The target is a YHS domain-containing protein from Roseibacillus.

Target sequence: MNIIKRTTLLLIVGLSLPALADSKEKKEELTPYPLTVCIVSDETLGEMGKPQHLQYDGQIYSFCCKPCTKEFKENPKKFAKKLAKEIAKQNKETKKS

Starting nanobody, numbered sequentially along its chain: QVKLEESGGGLVQAGGSLRLSCAASGSTDDIDDMGWFRQAPGKEREFVADIDLSDGDTYYADSVKGRFTIYRDNYKNTVYLQMNSLKPEDTAVYYCNADDTTYALSYWGQGTQVTVSS

Computed backbone of the complex, before any changes:
Amino acid sequence: MNIIKRTTLLLIVGLSLPALADSKEKKEELTPYPLTVCIVSDETLGEMGKPQHLQYDGQIYSFCCKPCTKEFKENPKKFAKKLAKEIAKQNKETKKS
Amino acid sequence: QVKLEESGGGLVQAGGSLRLSCAASGSTDDIDDMGWFRQAPGKEREFVADIDLSDGDTYYADSVKGRFTIYRDNYKNTVYLQMNSLKPEDTAVYYCNADDTTYALSYWGQGTQVTVSS
């Protein structure tokens, strides 16, 4: 008669819960906007009044005016790609110096 | 600290209507915009409608223009989305959103299911 018994199976019940828990919820930090121009219009921020700000996917974006915030809301992925391209340009230029 | 409570979702036949409500409570004085986004299964969350709380201007995604109307209550921190001529492709979880554009603060409701049967 072996010790077989129903071993350990129990641990499985509680384990997964905390591990897969919404890691996103602990990520409250927002990445600051790295440009000096509106992501939509490319106008210099501050020249058309107080800039406005929205967040998308953990990243802050800044805008010169209200209409630009609405254009962003309609297609935020377009401007996320634009920002990534601008950051890549800046990194490339910094490396050359 | 803004809380958003949504209501009014449900099941409706194509061509029918629903009205969604979103009540804001807490520190609402700095909220600049309130509006609605939606997310259908297997798709990313998309913009639906927005109202500027300072001047009452409204904005709509092209897919809902002429069918949906966003408006606010004069006496409460509540916005509504009147959805007319509903189509099966309007089926989604609808989320209320409020933004403070000074500090890039966004608040979201829990979502309310809208299901449009053909």

Every structure and binding effect here is computed, not measured.

## Step 1

The binder's T101 makes a backbone hydrogen bond with target H53, and its A104 nestles against target H53, L54 and I60. What would you expect from T101->S + A104->S, both in CDR3?

Result: Expect much weaker binding. No reliable pose emerges to explain it, though a polar serine may suit the partly hydrophobic spot around position 104 poorly. The starting design remains the running best.

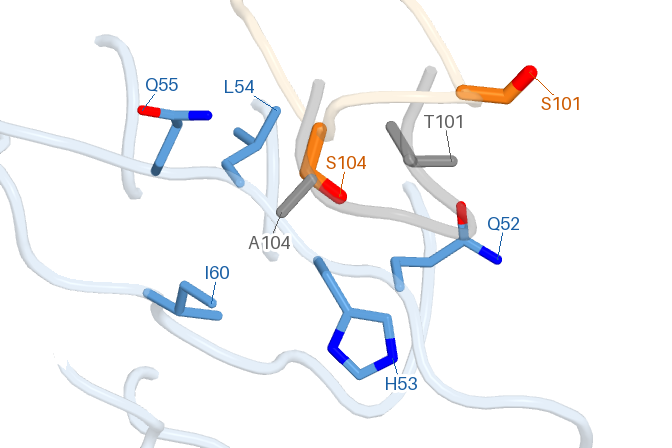
T101->S + A104->S, with old side chains in gray, new ones in orange, and target Q52, H53, L54, Q55 and I60 in blue. Dashes in these pictures mark polar contacts in a single prediction; the discussion ignores those that don't recur across predictions.

## Step 2

In CDR3, D99 rests against target L54 and forms a salt bridge with target K73, while S106 grazes target Q55. Would D99->M + S106->L help or hurt the interaction?

Result: Hurt, by prediction, so both are dropped. The variant cannot be placed with confidence, but two hydrophobic side chains may be poor partners for the target's lysine and glutamine.

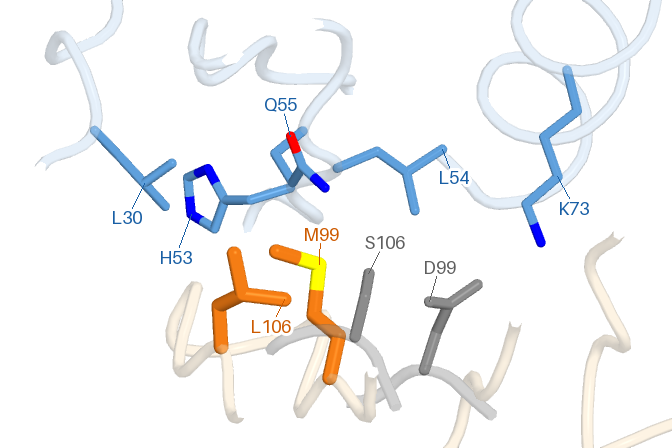
D99->M + S106->L near target L54, Q55 and K73.

## Step 3

D33 in CDR1 forms salt bridges with target K66, K70 and K73, and the binder's T101 bonds to the backbone of target H53. True or false: D33->T + T101->S would boost affinity.

Result: True, predicted affinity goes up, and this becomes the running best. T33 only brushes target K70 and K73, while S101 keeps the backbone bond and contacts target Q52. With other binder aspartates near these lysines, D33 may not repay the cost of shedding its water, although neither substitution is tested alone.

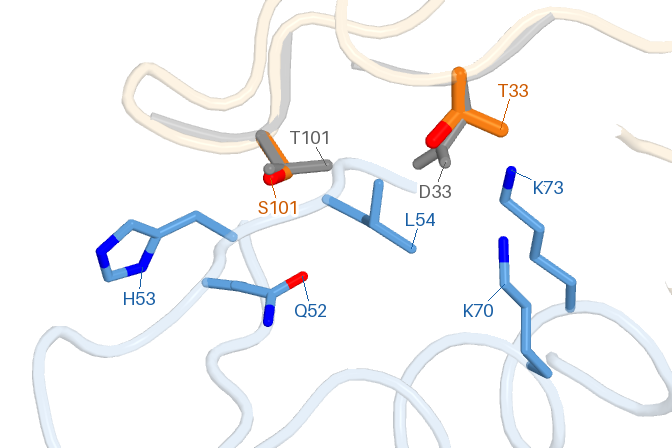
D33->T + T101->S near target Q52, H53, K70 and K73, with the old binder overlaid on the new pose.

## Step 4

The binder's S101 touches target Q52 and bonds to H53, and its S106 now lies against target Q55. Could S101->T + S106->E weaken the interaction?

Result: Unlikely; it is predicted to strengthen it, and both substitutions join the running best. T101 and E106 keep the same partners, so the contacts do not explain the gain. Threonine may favor an extended backbone beside the target's strand, and glutamate may suit a lysine-rich target.

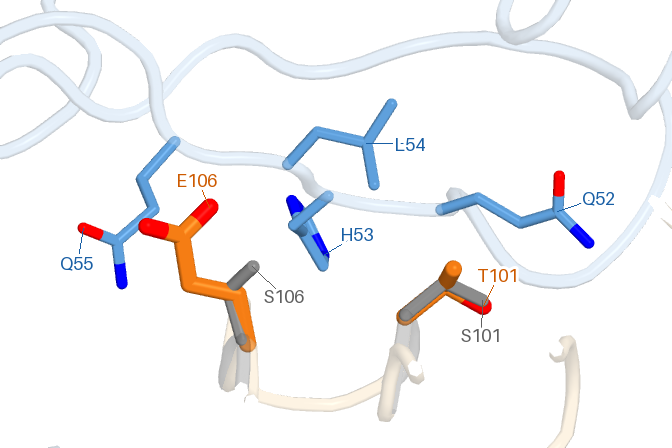
S101->T + S106->E along target Q52, H53, L54 and Q55.

## Step 5

T33 in CDR1 skims target K70 and K73, and T102 in CDR3 hydrogen-bonds to target K50. Hypothetically, would T33->D + T102->E make binding worse or better?

Result: Far worse in the prediction, and neither is kept. There is no dependable pose to inspect. Restoring D33 may crowd negative charges together on the binder, but the two effects are not separated here.

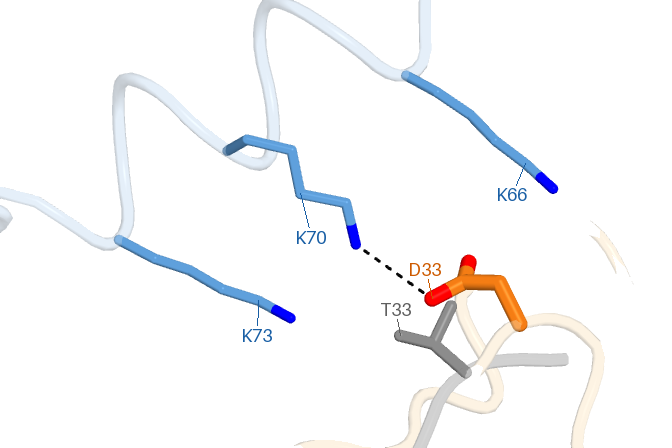
T33->D with target K66, K70 and K73.

## Step 6

D52 in CDR2 forms a salt bridge with target K66. In CDR3, N97 grazes target K73 and Y103 leans on target M1. I'm curious: does D52->Y + N97->W + Y103->K leave the target bound more firmly than the running best does?

Result: No, far less firmly by prediction, so all three are discarded. Without a trustworthy pose the cause is uncertain. The large rings may not fit, or the target's lysines may repel the added positive charge.

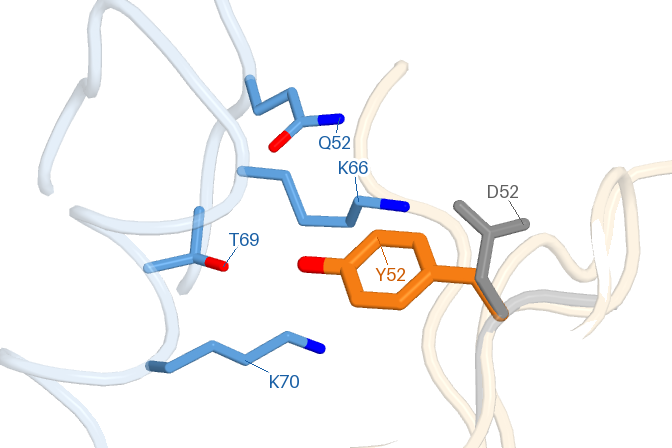
D52->Y overlaid on the earlier pose, near target Q52, K66, T69 and K70.

## Step 7

S54 in CDR2 has no lasting target contact, while in CDR3 T102 hydrogen-bonds to target K50 and E106 touches target Q55. What would you expect from S54->G + T102->E + E106->D?

Result: Expect roughly unchanged binding; the running best stands. G54 still has no steady partner, E102 forms a salt bridge with target K50, and D106 adds a hydrogen bond to target Q55. These bonds may do little more than replace bonds to water. Since E102 is tolerated here, suspicion for step 5 leans toward D33.

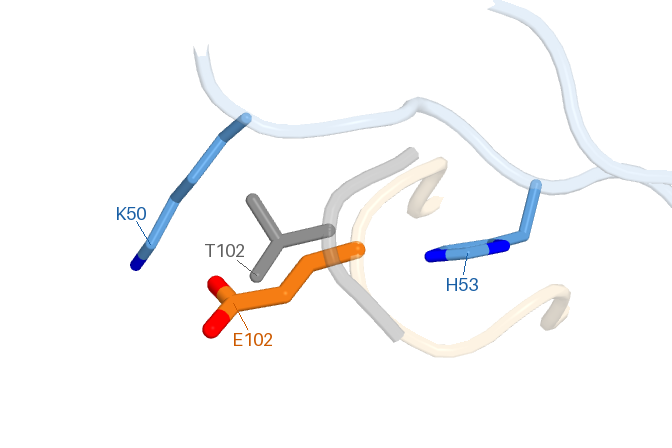
T102->E beside target K50 and H53.

## Step 8

In CDR2, D52 pairs with target K66 and Y59 lies against target K70 and E74, while N97 in CDR3 brushes target K73. Would D52->T + Y59->F + N97->V help or hurt?

Result: Hurt, as modelled, and none is retained. T52 hydrogen-bonds to target K70, F59 keeps both neighbors, and V97 makes no steady contact. Target K66 loses its salt bridges with the binder's D52 and D55 and gains one with D32. This reshuffling along the target's helix may be the cost.

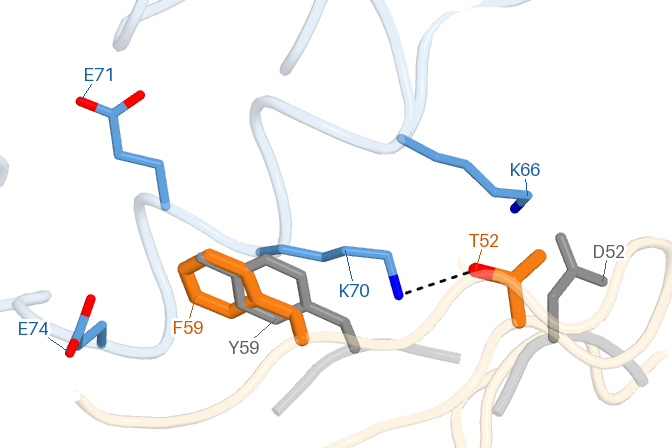
D52->T + Y59->F near target K66, K70, E71 and E74.

## Step 9

D57 in CDR2 forms a salt bridge with target K66, and the binder's T101 touches target Q52 and pairs backbones with H53. True or false: D57->S + T101->N would boost affinity.

Result: False; predicted affinity falls sharply, and both are dropped. S57 loses contact, and N101 still bonds to the backbone of target H53, but no longer backbone to backbone. The binder shifts, and its E44 loses a salt bridge with target K77. Either original residue may help hold the binder in position.

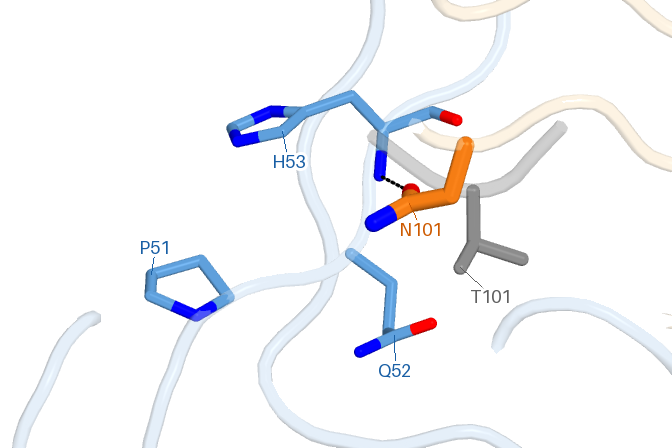
T101->N beside target P51, Q52 and H53, with the old binder overlaid on the new pose.

## Step 10

In CDR3, L105 only just reaches target I3 and Q55, and E106 sits against that same glutamine. Could L105->F + E106->D weaken the interaction?

Result: Unlikely; predicted binding stays similar, and the running best is unchanged. F105 finds no steady partner. Target Q55 gains a hydrogen bond from D106 but loses one with the backbone of the binder's A104, so the changes may cancel.

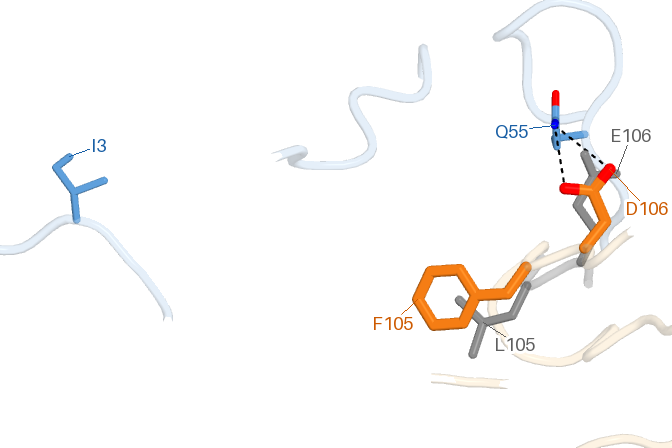
L105->F + E106->D with target I3 and Q55.

## Step 11

The binder's D99 contacts target L54 and pairs with K73, while its E106 touches target Q55. Hypothetically, would D99->S + E106->V make binding worse or better?

Result: Much worse, by prediction, and neither is kept. S99 hydrogen-bonds to target K73 but gives up L54, and V106 meets target L54 instead of Q55. Serine may be too short to span the target's strand and helix, and valine may be a poor match for glutamine.

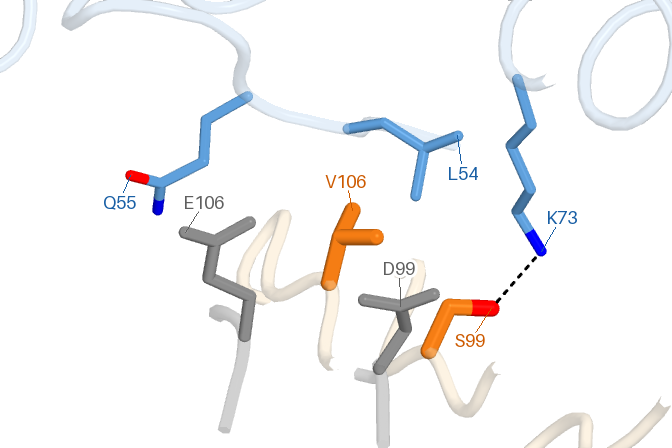
D99->S + E106->V near target L54, Q55 and K73.

## Step 12

In CDR1, D30 has no regular partner and T33 grazes target K70 and K73; E106 in CDR3 rests on target Q55. I'd welcome your view: does D30->S + T33->D + E106->S hold the target more firmly than the running best does?

Result: No, less firmly in the prediction, so all three are set aside. S30 remains free, D33 forms salt bridges with target K66 and K70, and S106 merely brushes target L54 and K73. The pose moves, separating the binder's E44 from target K77 and its F47 from target K73. Undoing both retained substitutions probably accounts for the loss.

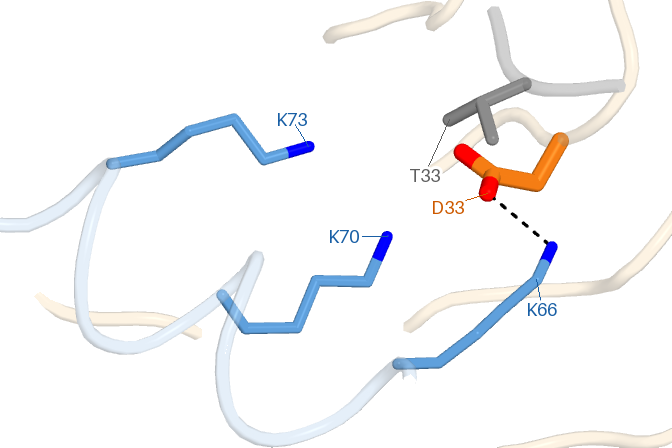
T33->D beside target K66, K70 and K73.

## Step 13

In CDR3, D100 makes glancing contact with target H53, as L105 does with target I3 and Q55. What would you expect from D100->E + L105->I?

Result: Expect about the same binding, with no change to the running best. E100 still skims target H53, and I105 skims Q55. Conservative substitutions at the rim of the interface probably have little to alter.

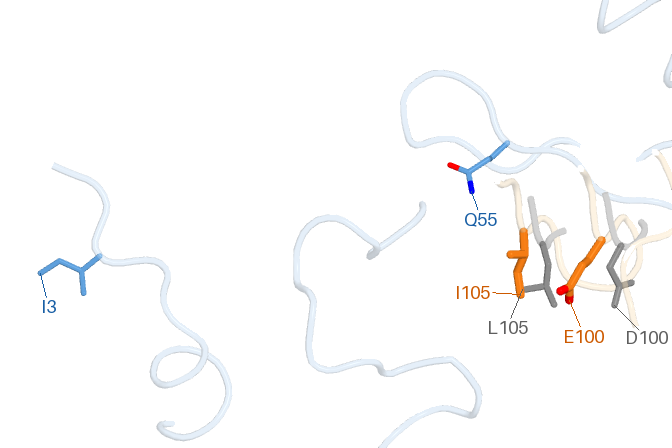
D100->E + L105->I with target I3 and Q55.

## Step 14

The binder's D52 has a salt bridge with target K66, and its E106 contacts target Q55. Would D52->Y + E106->Y help or hurt?

Result: Hurt, by prediction, and both are discarded. Y52 lies along target K66 and hydrogen-bonds to K70, while Y106 leaves target Q55 for L54 and K73. The pose shifts, suggesting that making room for these two tyrosines disturbs the wider fit.

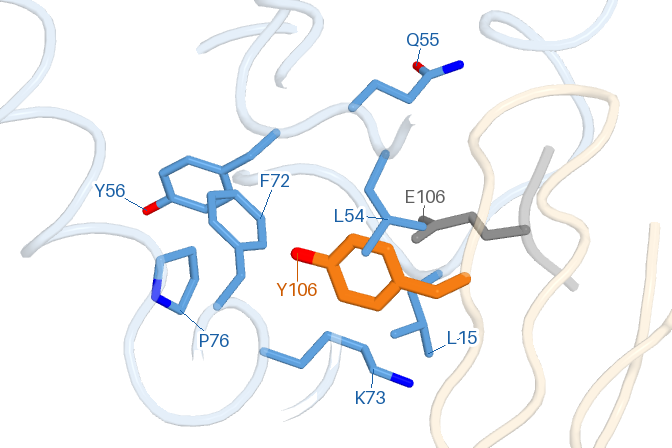
E106->Y among target L54, Q55, Y56, F72 and K73.

## Step 15

A104 in CDR3 fits against target H53, L54 and I60, and its neighbor L105 lightly touches target I3 and Q55. True or false: A104->S + L105->Y would boost affinity.

Result: False; predicted affinity goes down, so the running best stands. S104 keeps its other contacts but loses target I60, and Y105 has no steady partner. Position 105 tolerates change in steps 10 and 13, whereas both variants carrying S104 fare worse, which hints that this spot prefers alanine's nonpolar methyl group.

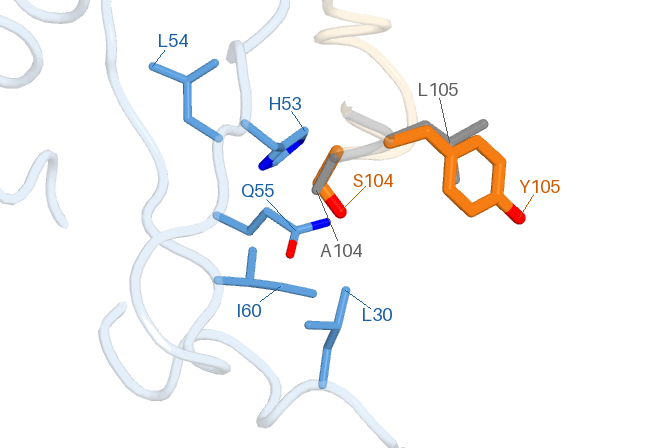
A104->S + L105->Y near target H53, L54, Q55 and I60, with the old binder overlaid on the new pose.

## Step 16

Y59 in CDR2 lies across target K70 and E74, and N97 in CDR3 grazes target K73. Could Y59->R + N97->Y weaken the interaction?

Result: Yes, it is predicted to weaken it greatly, and neither is kept. No reliable pose shows why. Arginine would bring positive charge near target K70, and a large ring at binder position 97 may crowd the interface, as is also possible in step 6.

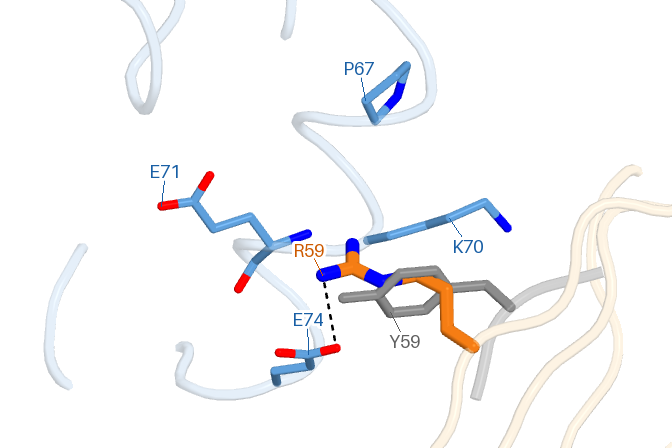
Y59->R near target P67, K70, E71 and E74.

## Step 17

D52 in CDR2 pairs with target K66. In CDR3, D99 touches target L54 and pairs with K73, and D100 brushes target H53. Hypothetically, would D52->F + D99->N + D100->N make binding worse or better?

Result: Better, by prediction, and all three enter the running best. F52 lies against target Q52 and K66, N99 keeps target L54 without the salt bridge, and N100 still brushes target H53. The binder's D57, Y59 and A61 gain packing on target K66, P67 and E74, respectively, although its D50 loses K70. Broader packing and less crowded negative charge may outweigh the lost salt bridges, but no single substitution can take the credit.

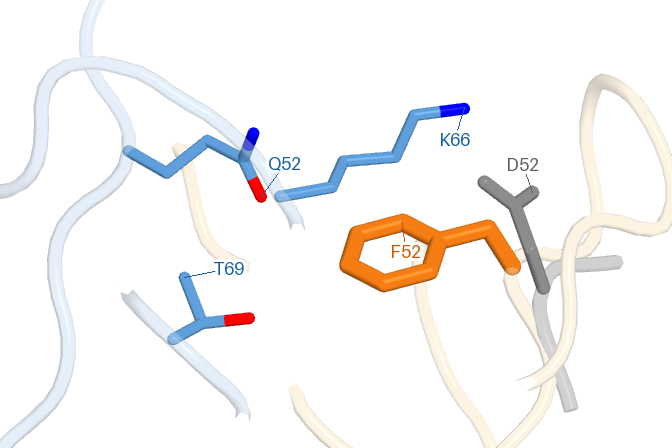
D52->F beside target Q52, K66 and T69.

## What does this target want from a binder?

The best design overall carries D33->T + D52->F + D99->N + D100->N + S106->E. It has a confidently modelled interface and is predicted to bind far better than the starting nanobody.

Final sequence: QVKLEESGGGLVQAGGSLRLSCAASGSTDDIDTMGWFRQAPGKEREFVADIFLSDGDTYYADSVKGRFTIYRDNYKNTVYLQMNSLKPEDTAVYYCNANNTTYALEYWGQGTQVTVSS

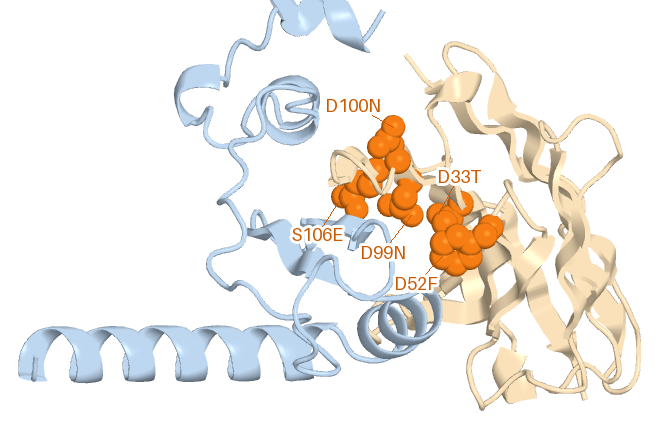
The whole final complex, with the target in pale blue, the binder in pale orange and side chains that differ from the start as orange spheres.

Along the target's strand from Q52 to Q55, the predictions favor a CDR3 with backbone hydrogen bonds from T101 and A104, a small nonpolar side chain at 104, a polar one of asparagine's size at 99, and an acid at 106. Binder positions 100 and 105 appear more forgiving.

On the target's lysine-rich helix, they favor aromatic packing from the binder's F37, F47, F52 and Y59, together with selected acids: D55 and D57 for target K66, D62 for K70, D50 for K73 and E44 for K77. More salt bridges are not automatically better, since the best design is neutral at 33, 52 and 99.

The predictions argue against aspartate at binder position 33, serine at 104, large rings at 97, hydrophobic or aromatic residues at 106, and positive charge at 59 or 103. Each appears only alongside other substitutions, so these cautions remain inferences.